# A nanobody against the transcriptional activator HlyU

The starting design is a 124-residue nanobody (VHH) that sets its CDR2 and CDR3 loops against the strands of its target, the transcriptional activator HlyU from a Candidatus Competibacteraceae bacterium.

Target sequence, possibly one domain of the protein: MAIGSLFKKFLGAGASTPPAAETVDYNGYQIQPQPKQQGGQFVTAGIIRKTIGEQLKEQTFIRADTHTSFDDACAHSVRKAQQIIDEQGDRLFEH

Starting design: QVQLVESGGGLVQAGGSLTLSCVASGRTSSLEAMGWFRQAPGKEREFVAAIILSIGYTNYADSVKGRFTISRDDAKNTVYLQMNSLKPEETAVYYCAAARSPLFIARAGAYQYWGQGTQVTVSS

Predicted complex (target, then binder):
Amino acid sequence: MAIGSLFKKFLGAGASTPPAAETVDYNGYQIQPQPKQQGGQFVTAGIIRKTIGEQLKEQTFIRADTHTSFDDACAHSVRKAQQIIDEQGDRLFEH
Amino acid sequence: QVQLVESGGGLVQAGGSLTLSCVASGRTSSLEAMGWFRQAPGKEREFVAAIILSIGYTNYADSVKGRFTISRDDAKNTVYLQMNSLKPEETAVYYCAAARSPLFIARAGAYQYWGQGTQVTVSS
Repeated sequence: MAIGSLFKKFLGAGASTPPAAETVDYNGYQIQPQPKQQGGQFVTAGIIRKTIGEQLKEQTFIRADTHTSFDDACAHSVRKAQQIIDEQGDRLFEH
Repeated sequence: QVQLVESGGGLVQAGGSLTLSCVASGRTSSLEAMGWFRQAPGKEREFVAAIILSIGYTNYADSVKGRFTISRDDAKNTVYLQMNSLKPEETAVYYCAAARSPLFIARAGAYQYWGQGTQVTVSS
């Protein structure tokens, strides 16, 4: 599923908190981009999930990067999550 | 190396307000996030609030959202925690913490620098 198709679902909303974007599967992890709105910008953020054993592990991440577009923030959030997964693997849940 | 010094703790009645301060000194340019944690006797340290210093984004534990406000004064390397409508169960030692990365700001393990703590006691 292309991230771009989620952009149109969120246009025109007056809510202070934008909805979460669609989950992206990556190397057995599930990435949910979840940019945080701050004024007229969106902060790169999301949730990384993986079932390990019988337990669903979940870790929220955030970066100091901001974007004026929700769609750009979602795309960037996915790329940063993939980088976290590549660098840390399952250890990302041990914080 | 970074040192953090908290102040502003004390005794307050339930429903009251208190402001905590945390002054950072040393190599503060390496810091990306600062936050507040608290620990009641016999309990684990829990997240209260954090701020990403470069962009001012704030994050709160659900239990304090709407009552507590974290803010900063960059000119003084100081972070504040305004606590309103305090409850007796919020009696704890409050710790200031600082991290080189905002990546996991709600997790104590993500923070490299810690203050010595300031006692907050909320009487019923």

Numbering runs sequentially along each chain and follows no antibody scheme. In CDR3, the binder's L103 makes a backbone-to-backbone hydrogen bond with target I62 and rests against target F61, R63 and I84. Beside it, binder F104 lies on target Q59, F61 and H95, and binder R107 hydrogen-bonds to Q59 and the backbone of H95. Binder I52, Y57 and I105 gather around target I62, while binder I55 covers target V43, A64 and T66.

All structures, and all judgments of whether an edit helps or harms binding, are computed rather than measured. Each mutant is built on and compared with the reference, the best design up to that point.

## L103F and F104Y

In the L103F/F104Y mutant, the predicted interaction with the target is strengthened. F103 keeps the backbone bond to target I62 and the contacts with R63 and I84, though not the one with F61. Y104 stays against target Q59, F61 and H95 and adds a hydrogen bond to Q88, on a helix. That bond is a plausible source of the gain, but the two edits are not separated here. Both are carried forward.

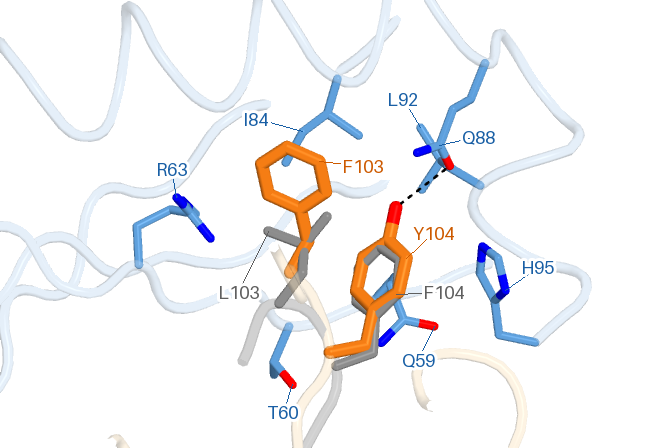
L103F and F104Y near target Q59, R63, I84, Q88 and H95, with old side chains in gray, new ones in orange and target residues in blue. The close-ups each come from a single predicted structure, whose polar contacts are dashed; the discussion ignores those that don't recur across predictions.

## Y57E and R107L

With Y57E and R107L, predicted binding suffers. In the reference, binder Y57 lies against target K36, Q38 and I62, and binder R107 against target H95. The mutant docks differently: E57 forms salt bridges with target R63 and K80, and L107 meets the hydrophobic target residues L6, F10 and I62. Each new pairing is chemically sensible, but together they apparently do not make up for the original arrangement. Neither edit is kept.

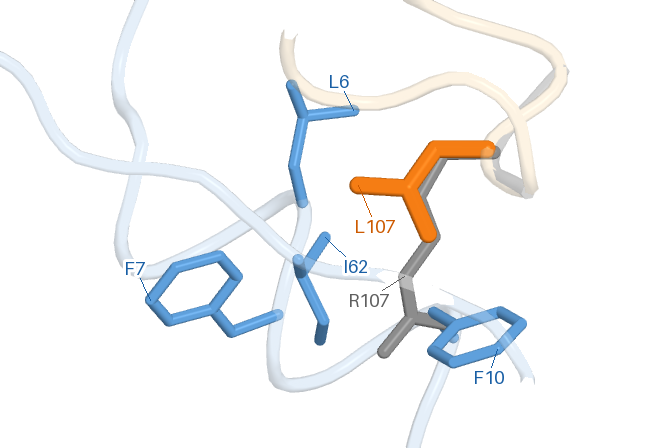
R107L near target L6, F7, F10 and I62, with the old binder laid onto the new pose.

## P102Y and R107S

Computed binding strength for the P102Y/R107S mutant seems lower than for the reference. The backbone of binder P102 hydrogen-bonds to target R63. Tyrosine instead spreads over target I62, R63 and A64 and bonds to the backbone of A64, while S107 keeps the contact with target H95. Elsewhere, binder E32 loses its salt bridge to R63, and binder I52 and I55 lose contact with target A64 and T66 respectively. The large ring may be unsettling its neighbours. The reference stands.

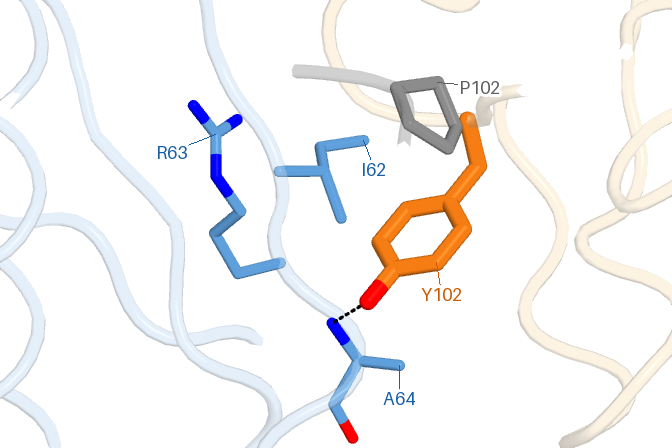
P102Y beside target I62, R63 and A64.

## E32Y and F103Y

According to the prediction, the E32Y/F103Y mutant binds the target worse than the reference. In CDR1, Y32 trades the salt bridge with target R63 for packing against R63 and A64 and a hydrogen bond to the A64 backbone. Y103 makes the same contacts as F103. Binder I55 gains contact with A64, but binder P102 loses its bond to R63. Losing these polar links to the arginine is a likely cost, and the pair is dropped.

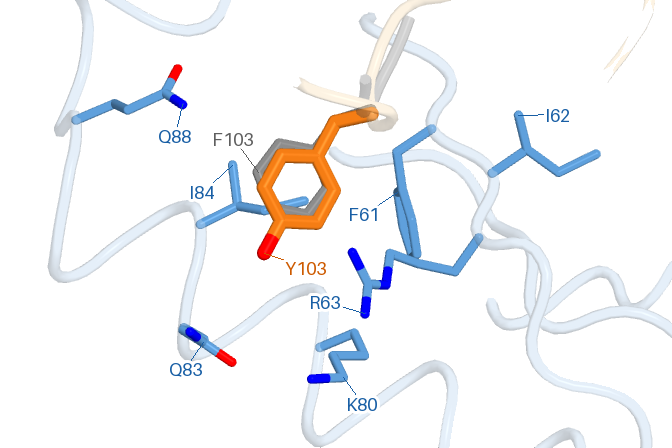
F103Y among target F61, I62, R63, K80 and I84.

## R107S

In the R107S mutant, the modelled interaction is strengthened. Arginine and serine both rest against target H95, so the contacts do not explain the gain. Because R107S helps alone, the earlier loss with P102Y/R107S probably comes from P102Y. S107 joins the reference.

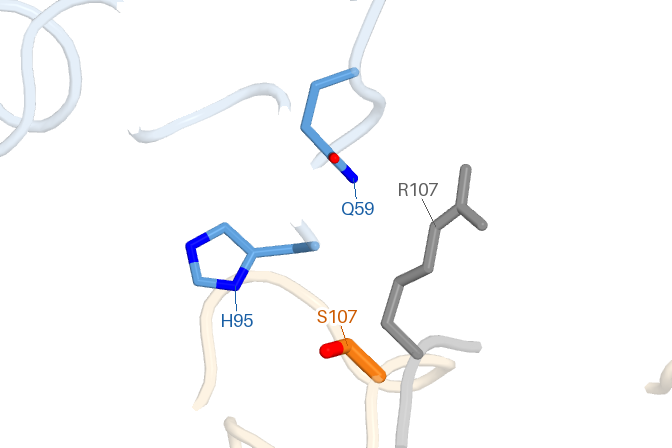
R107S next to target Q59 and H95.

## F103V

With F103V, predicted binding is essentially unaffected. Valine keeps the backbone bond to target I62 and the contact with I84, and touches target F61 in place of R63. A small hydrophobic side chain appears to serve about as well as the phenyl ring in this spot between strand and helix. The reference keeps F103.

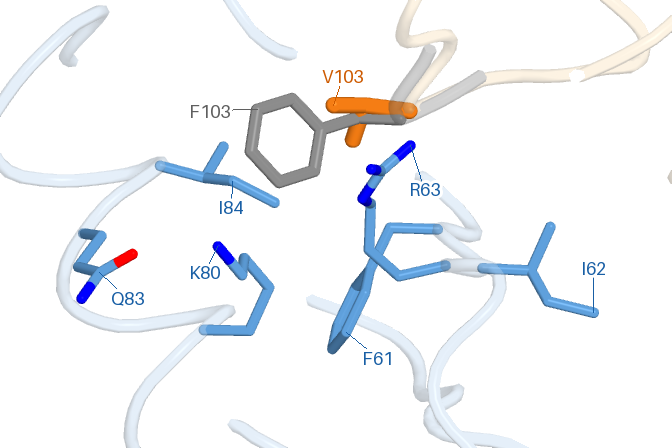
F103V among target F61, I62, R63 and I84.

## F103N

Predicted binding strength for the F103N mutant seems far lower than for the reference. F103 supplies the backbone bond to target I62 and lies against R63 and I84. With asparagine the nanobody cannot be placed reliably, so there are no new contacts to read. Since valine is tolerated, polarity is a likelier problem than size: an amide is costly to bury against I84. The edit is discarded.

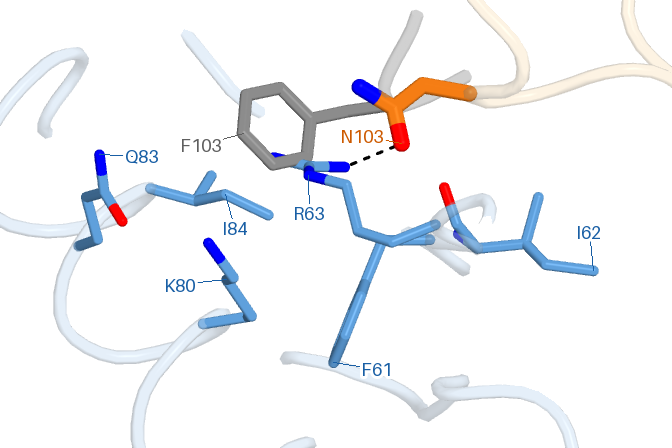
F103N with target F61, I62, R63 and I84.

## Y104I

According to the prediction, the Y104I mutant binds far worse than the reference. Isoleucine still reaches target Q59 and H95, but loses F61 and all contact with Q88, including the hydrogen bond. Binder I55 also leaves target T66. New hydrogen bonds from binder S101 to target R63 and from binder S107 to target H95 do not compensate. A short, branched side chain probably cannot span this site as tyrosine does, and Y104 stays.

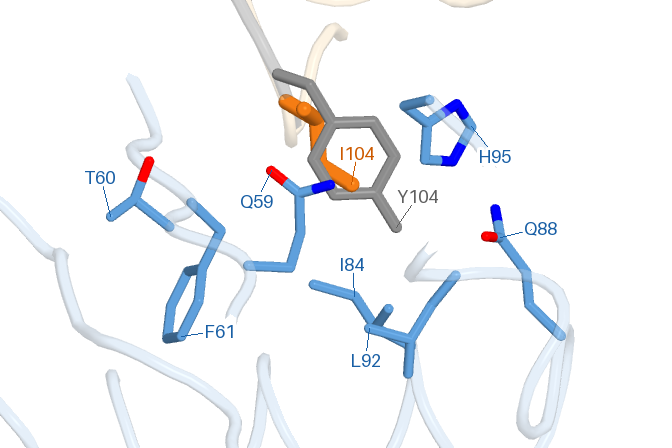
Y104I among target Q59, F61, Q88 and H95.

## G56Q

In the G56Q mutant, the computed interaction is roughly preserved. This CDR2 position only grazes target Q38, whether it holds glycine or glutamine. The added side chain seems to find neither a partner nor an obstacle. The reference keeps G56.

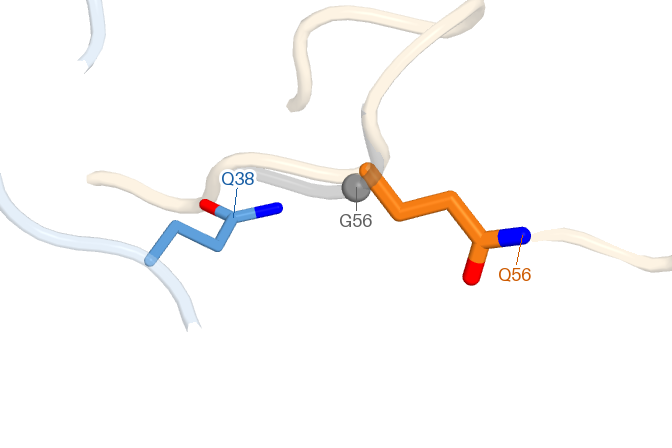
G56Q beside target Q38.

## Y104W

With Y104W, modelled binding suffers. Tryptophan keeps target Q59, F61 and H95 and extends to T60, I84 and L92, but no longer touches or hydrogen-bonds to Q88. The loss is smaller than with isoleucine, which suggests that an aromatic ring does part of the job, while broader packing cannot replace the bond from the tyrosine hydroxyl. The edit is not kept.

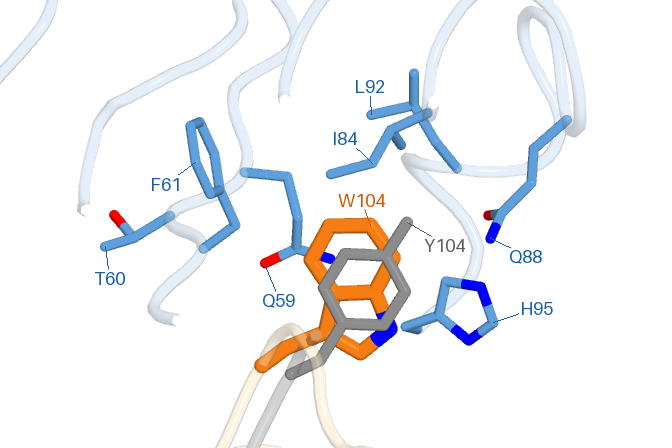
Y104W among target Q59, T60, F61, I84, Q88, L92 and H95.

## S101D

Expected binding strength for the S101D mutant seems lower than for the reference. Binder S101 only brushes target R63. Aspartate forms a salt bridge with it, but the bridge from binder E32 disappears. The two acids appear to compete for one arginine, so the edit adds negative charge while merely swapping partners. The reference is unchanged.

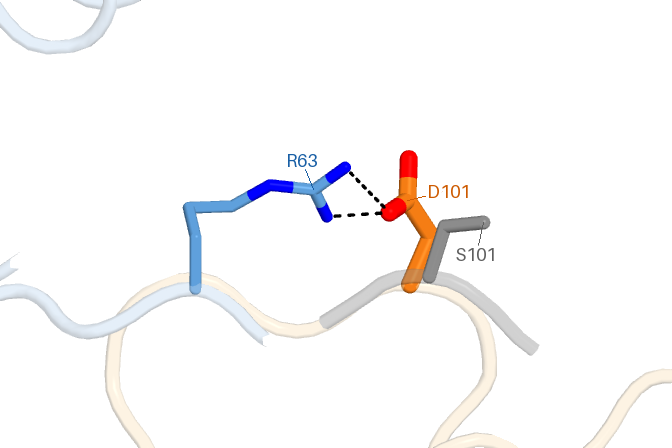
S101D beside target R63.

## Y57G

The Y57G mutant is predicted to bind far worse than the reference. Binder Y57 lies against target K36 and I62, and glycine removes that side chain altogether. No trustworthy placement emerges for the mutant. The ring probably helps anchor CDR2 on the target's strands, and glycine may also loosen the loop. Y57 is retained.

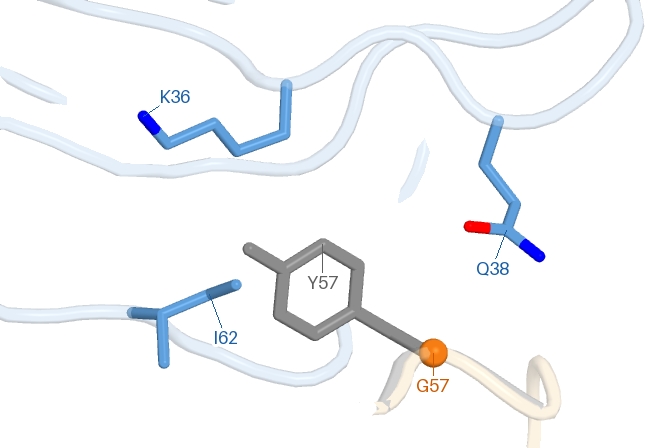
Y57G near target K36, Q38 and I62, with the mutant laid onto the earlier design's pose.

## P102S and Y104F

In the P102S/Y104F mutant, the predicted interaction is weakened. S102 loses proline's backbone bond to target R63 and only skims I62, R63 and A64. F104 sits against target Q59, F61, I84 and H95 but has no hydroxyl to offer Q88. Binder I55 picks up target A64. Each edit removes a hydrogen bond, so either or both could be responsible, and neither is carried forward.

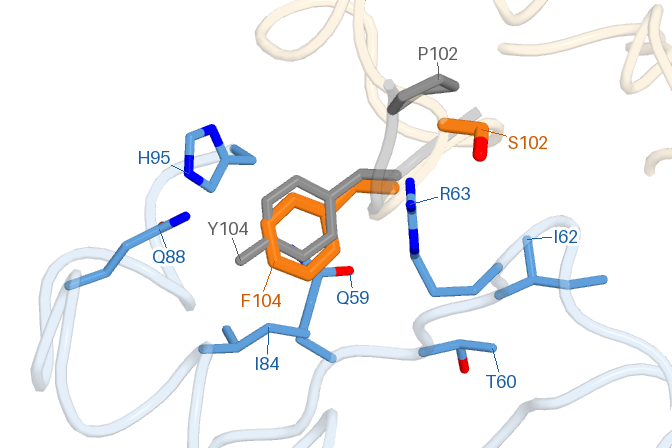
P102S and Y104F near target Q59, I62, R63, I84, Q88 and H95.

## E32N

With E32N, computed binding suffers. The shorter, neutral asparagine gives up the salt bridge to target R63 and makes only faint contact with A64. The backbone of binder S101 gains a hydrogen bond to R63, apparently a poor substitute. This single edit supports the view that the charge pair matters, and E32 remains.

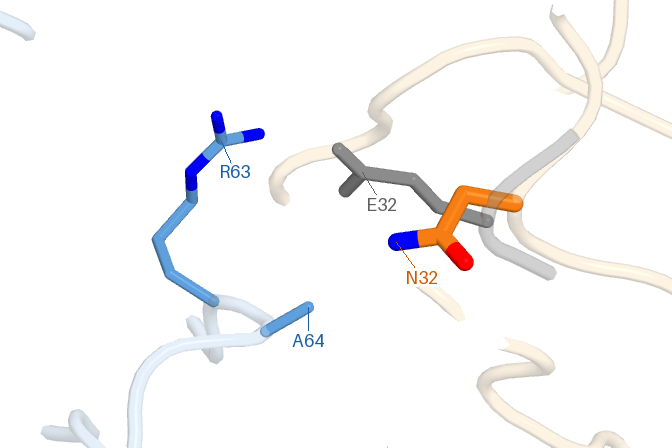
E32N near target R63 and A64.

## S101D and Y104F

Modelled binding strength for the S101D/Y104F mutant seems lower than for the reference. D101 again takes target R63 from binder E32. F104 touches target Q59, T60, F61, I84, L92 and H95 but loses the bond to Q88, and binder F103 gains contact with target K80. S101D is unfavorable alone, so the share due to Y104F is uncertain. Both edits are dropped.

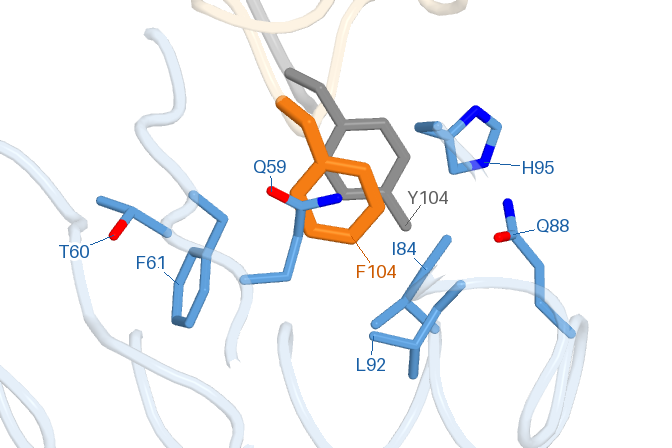
Y104F among target Q59, F61, I84, Q88, L92 and H95.

## S54R and S101D

According to the prediction, the S54R/S101D mutant binds worse than the reference. In CDR2, S54 hardly reaches target A64, whereas the longer arginine hydrogen-bonds to its backbone. D101 once more pairs with target R63 at the expense of binder E32. Whatever R54 contributes, it does not rescue S101D, and the reference stands.

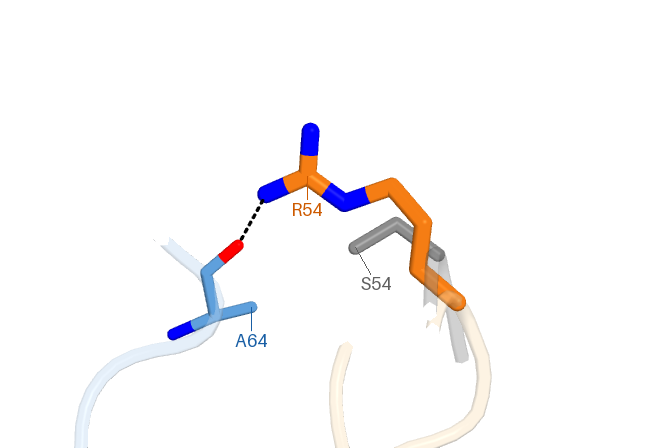
S54R beside target A64.

## S101K

In the S101K mutant, the predicted interaction is strengthened. Lysine, like serine, makes only glancing contact with target R63, so the contacts offer no explanation. Unlike aspartate, it leaves the salt bridge from binder E32 in place, but so does serine. K101 is carried forward.

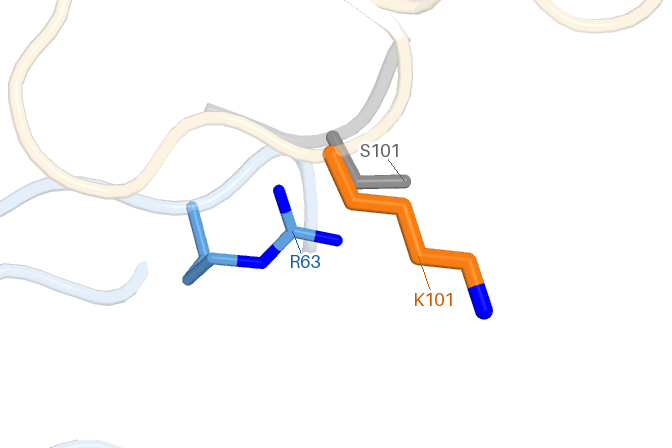
S101K beside target R63.

## F103Y

With F103Y, predicted binding improves. Tyrosine keeps the backbone bond to target I62 and the packing against R63 and I84, and adds a hydrogen bond to E87 on the target's helix. The new hydroxyl is the likely source of the gain. That bond is absent from the earlier E32Y/F103Y mutant, where the loss probably came from E32Y, although that design also differs at binder positions 101 and 107. Y103 is kept.

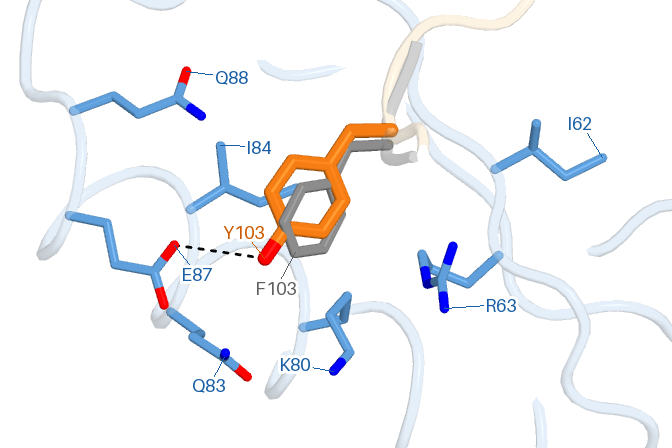
F103Y among target I62, R63, I84 and E87.

## The design with S101K, L103Y, F104Y and R107S

The best design overall differs from the start at these four CDR3 positions. It is predicted to bind far better than the starting design, and its interface is modelled with confidence.

Final design: QVQLVESGGGLVQAGGSLTLSCVASGRTSSLEAMGWFRQAPGKEREFVAAIILSIGYTNYADSVKGRFTISRDDAKNTVYLQMNSLKPEETAVYYCAAARKPYYIASAGAYQYWGQGTQVTVSS

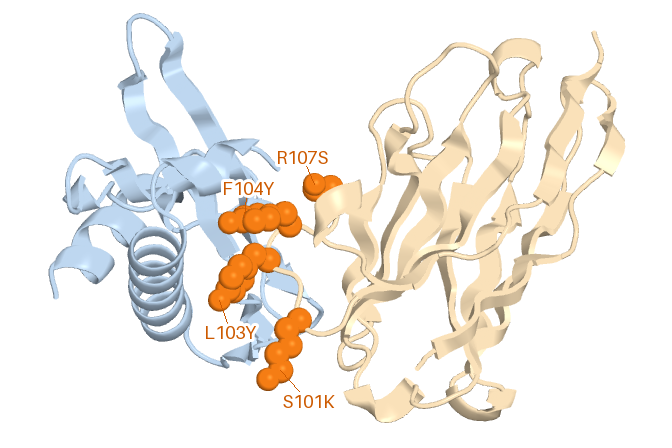
The whole final complex, with the target in pale blue, the binder in pale orange and the side chains changed by S101K, L103Y, F104Y and R107S as orange spheres.

## What this target wants from a binder

The predictions favor a CDR3 that hydrogen-bonds to the backbone of target I62 and reaches the neighbouring helix with two tyrosines. Binder position 103 needs a hydrophobic body against target I84: valine and phenylalanine are comparable, and tyrosine adds a bond to E87. Position 104 does best with tyrosine, which combines a ring against target Q59, F61 and H95 with a bond to Q88.

Around this core, the predictions favor keeping binder Y57 against target K36 and I62, and both the acid of binder E32 and the backbone of binder P102 on target R63. They also prefer lysine at binder position 101 and serine at 107, for reasons the contacts do not show.

The binder edits they penalize most are asparagine at 103, isoleucine at 104 and glycine at 57. They also disfavor tryptophan at 104, removing the charge at 32 and placing a competing acid at 101. On this surface, a new contact tends to help predicted binding when it leaves the existing hydrogen bonds and salt bridge intact.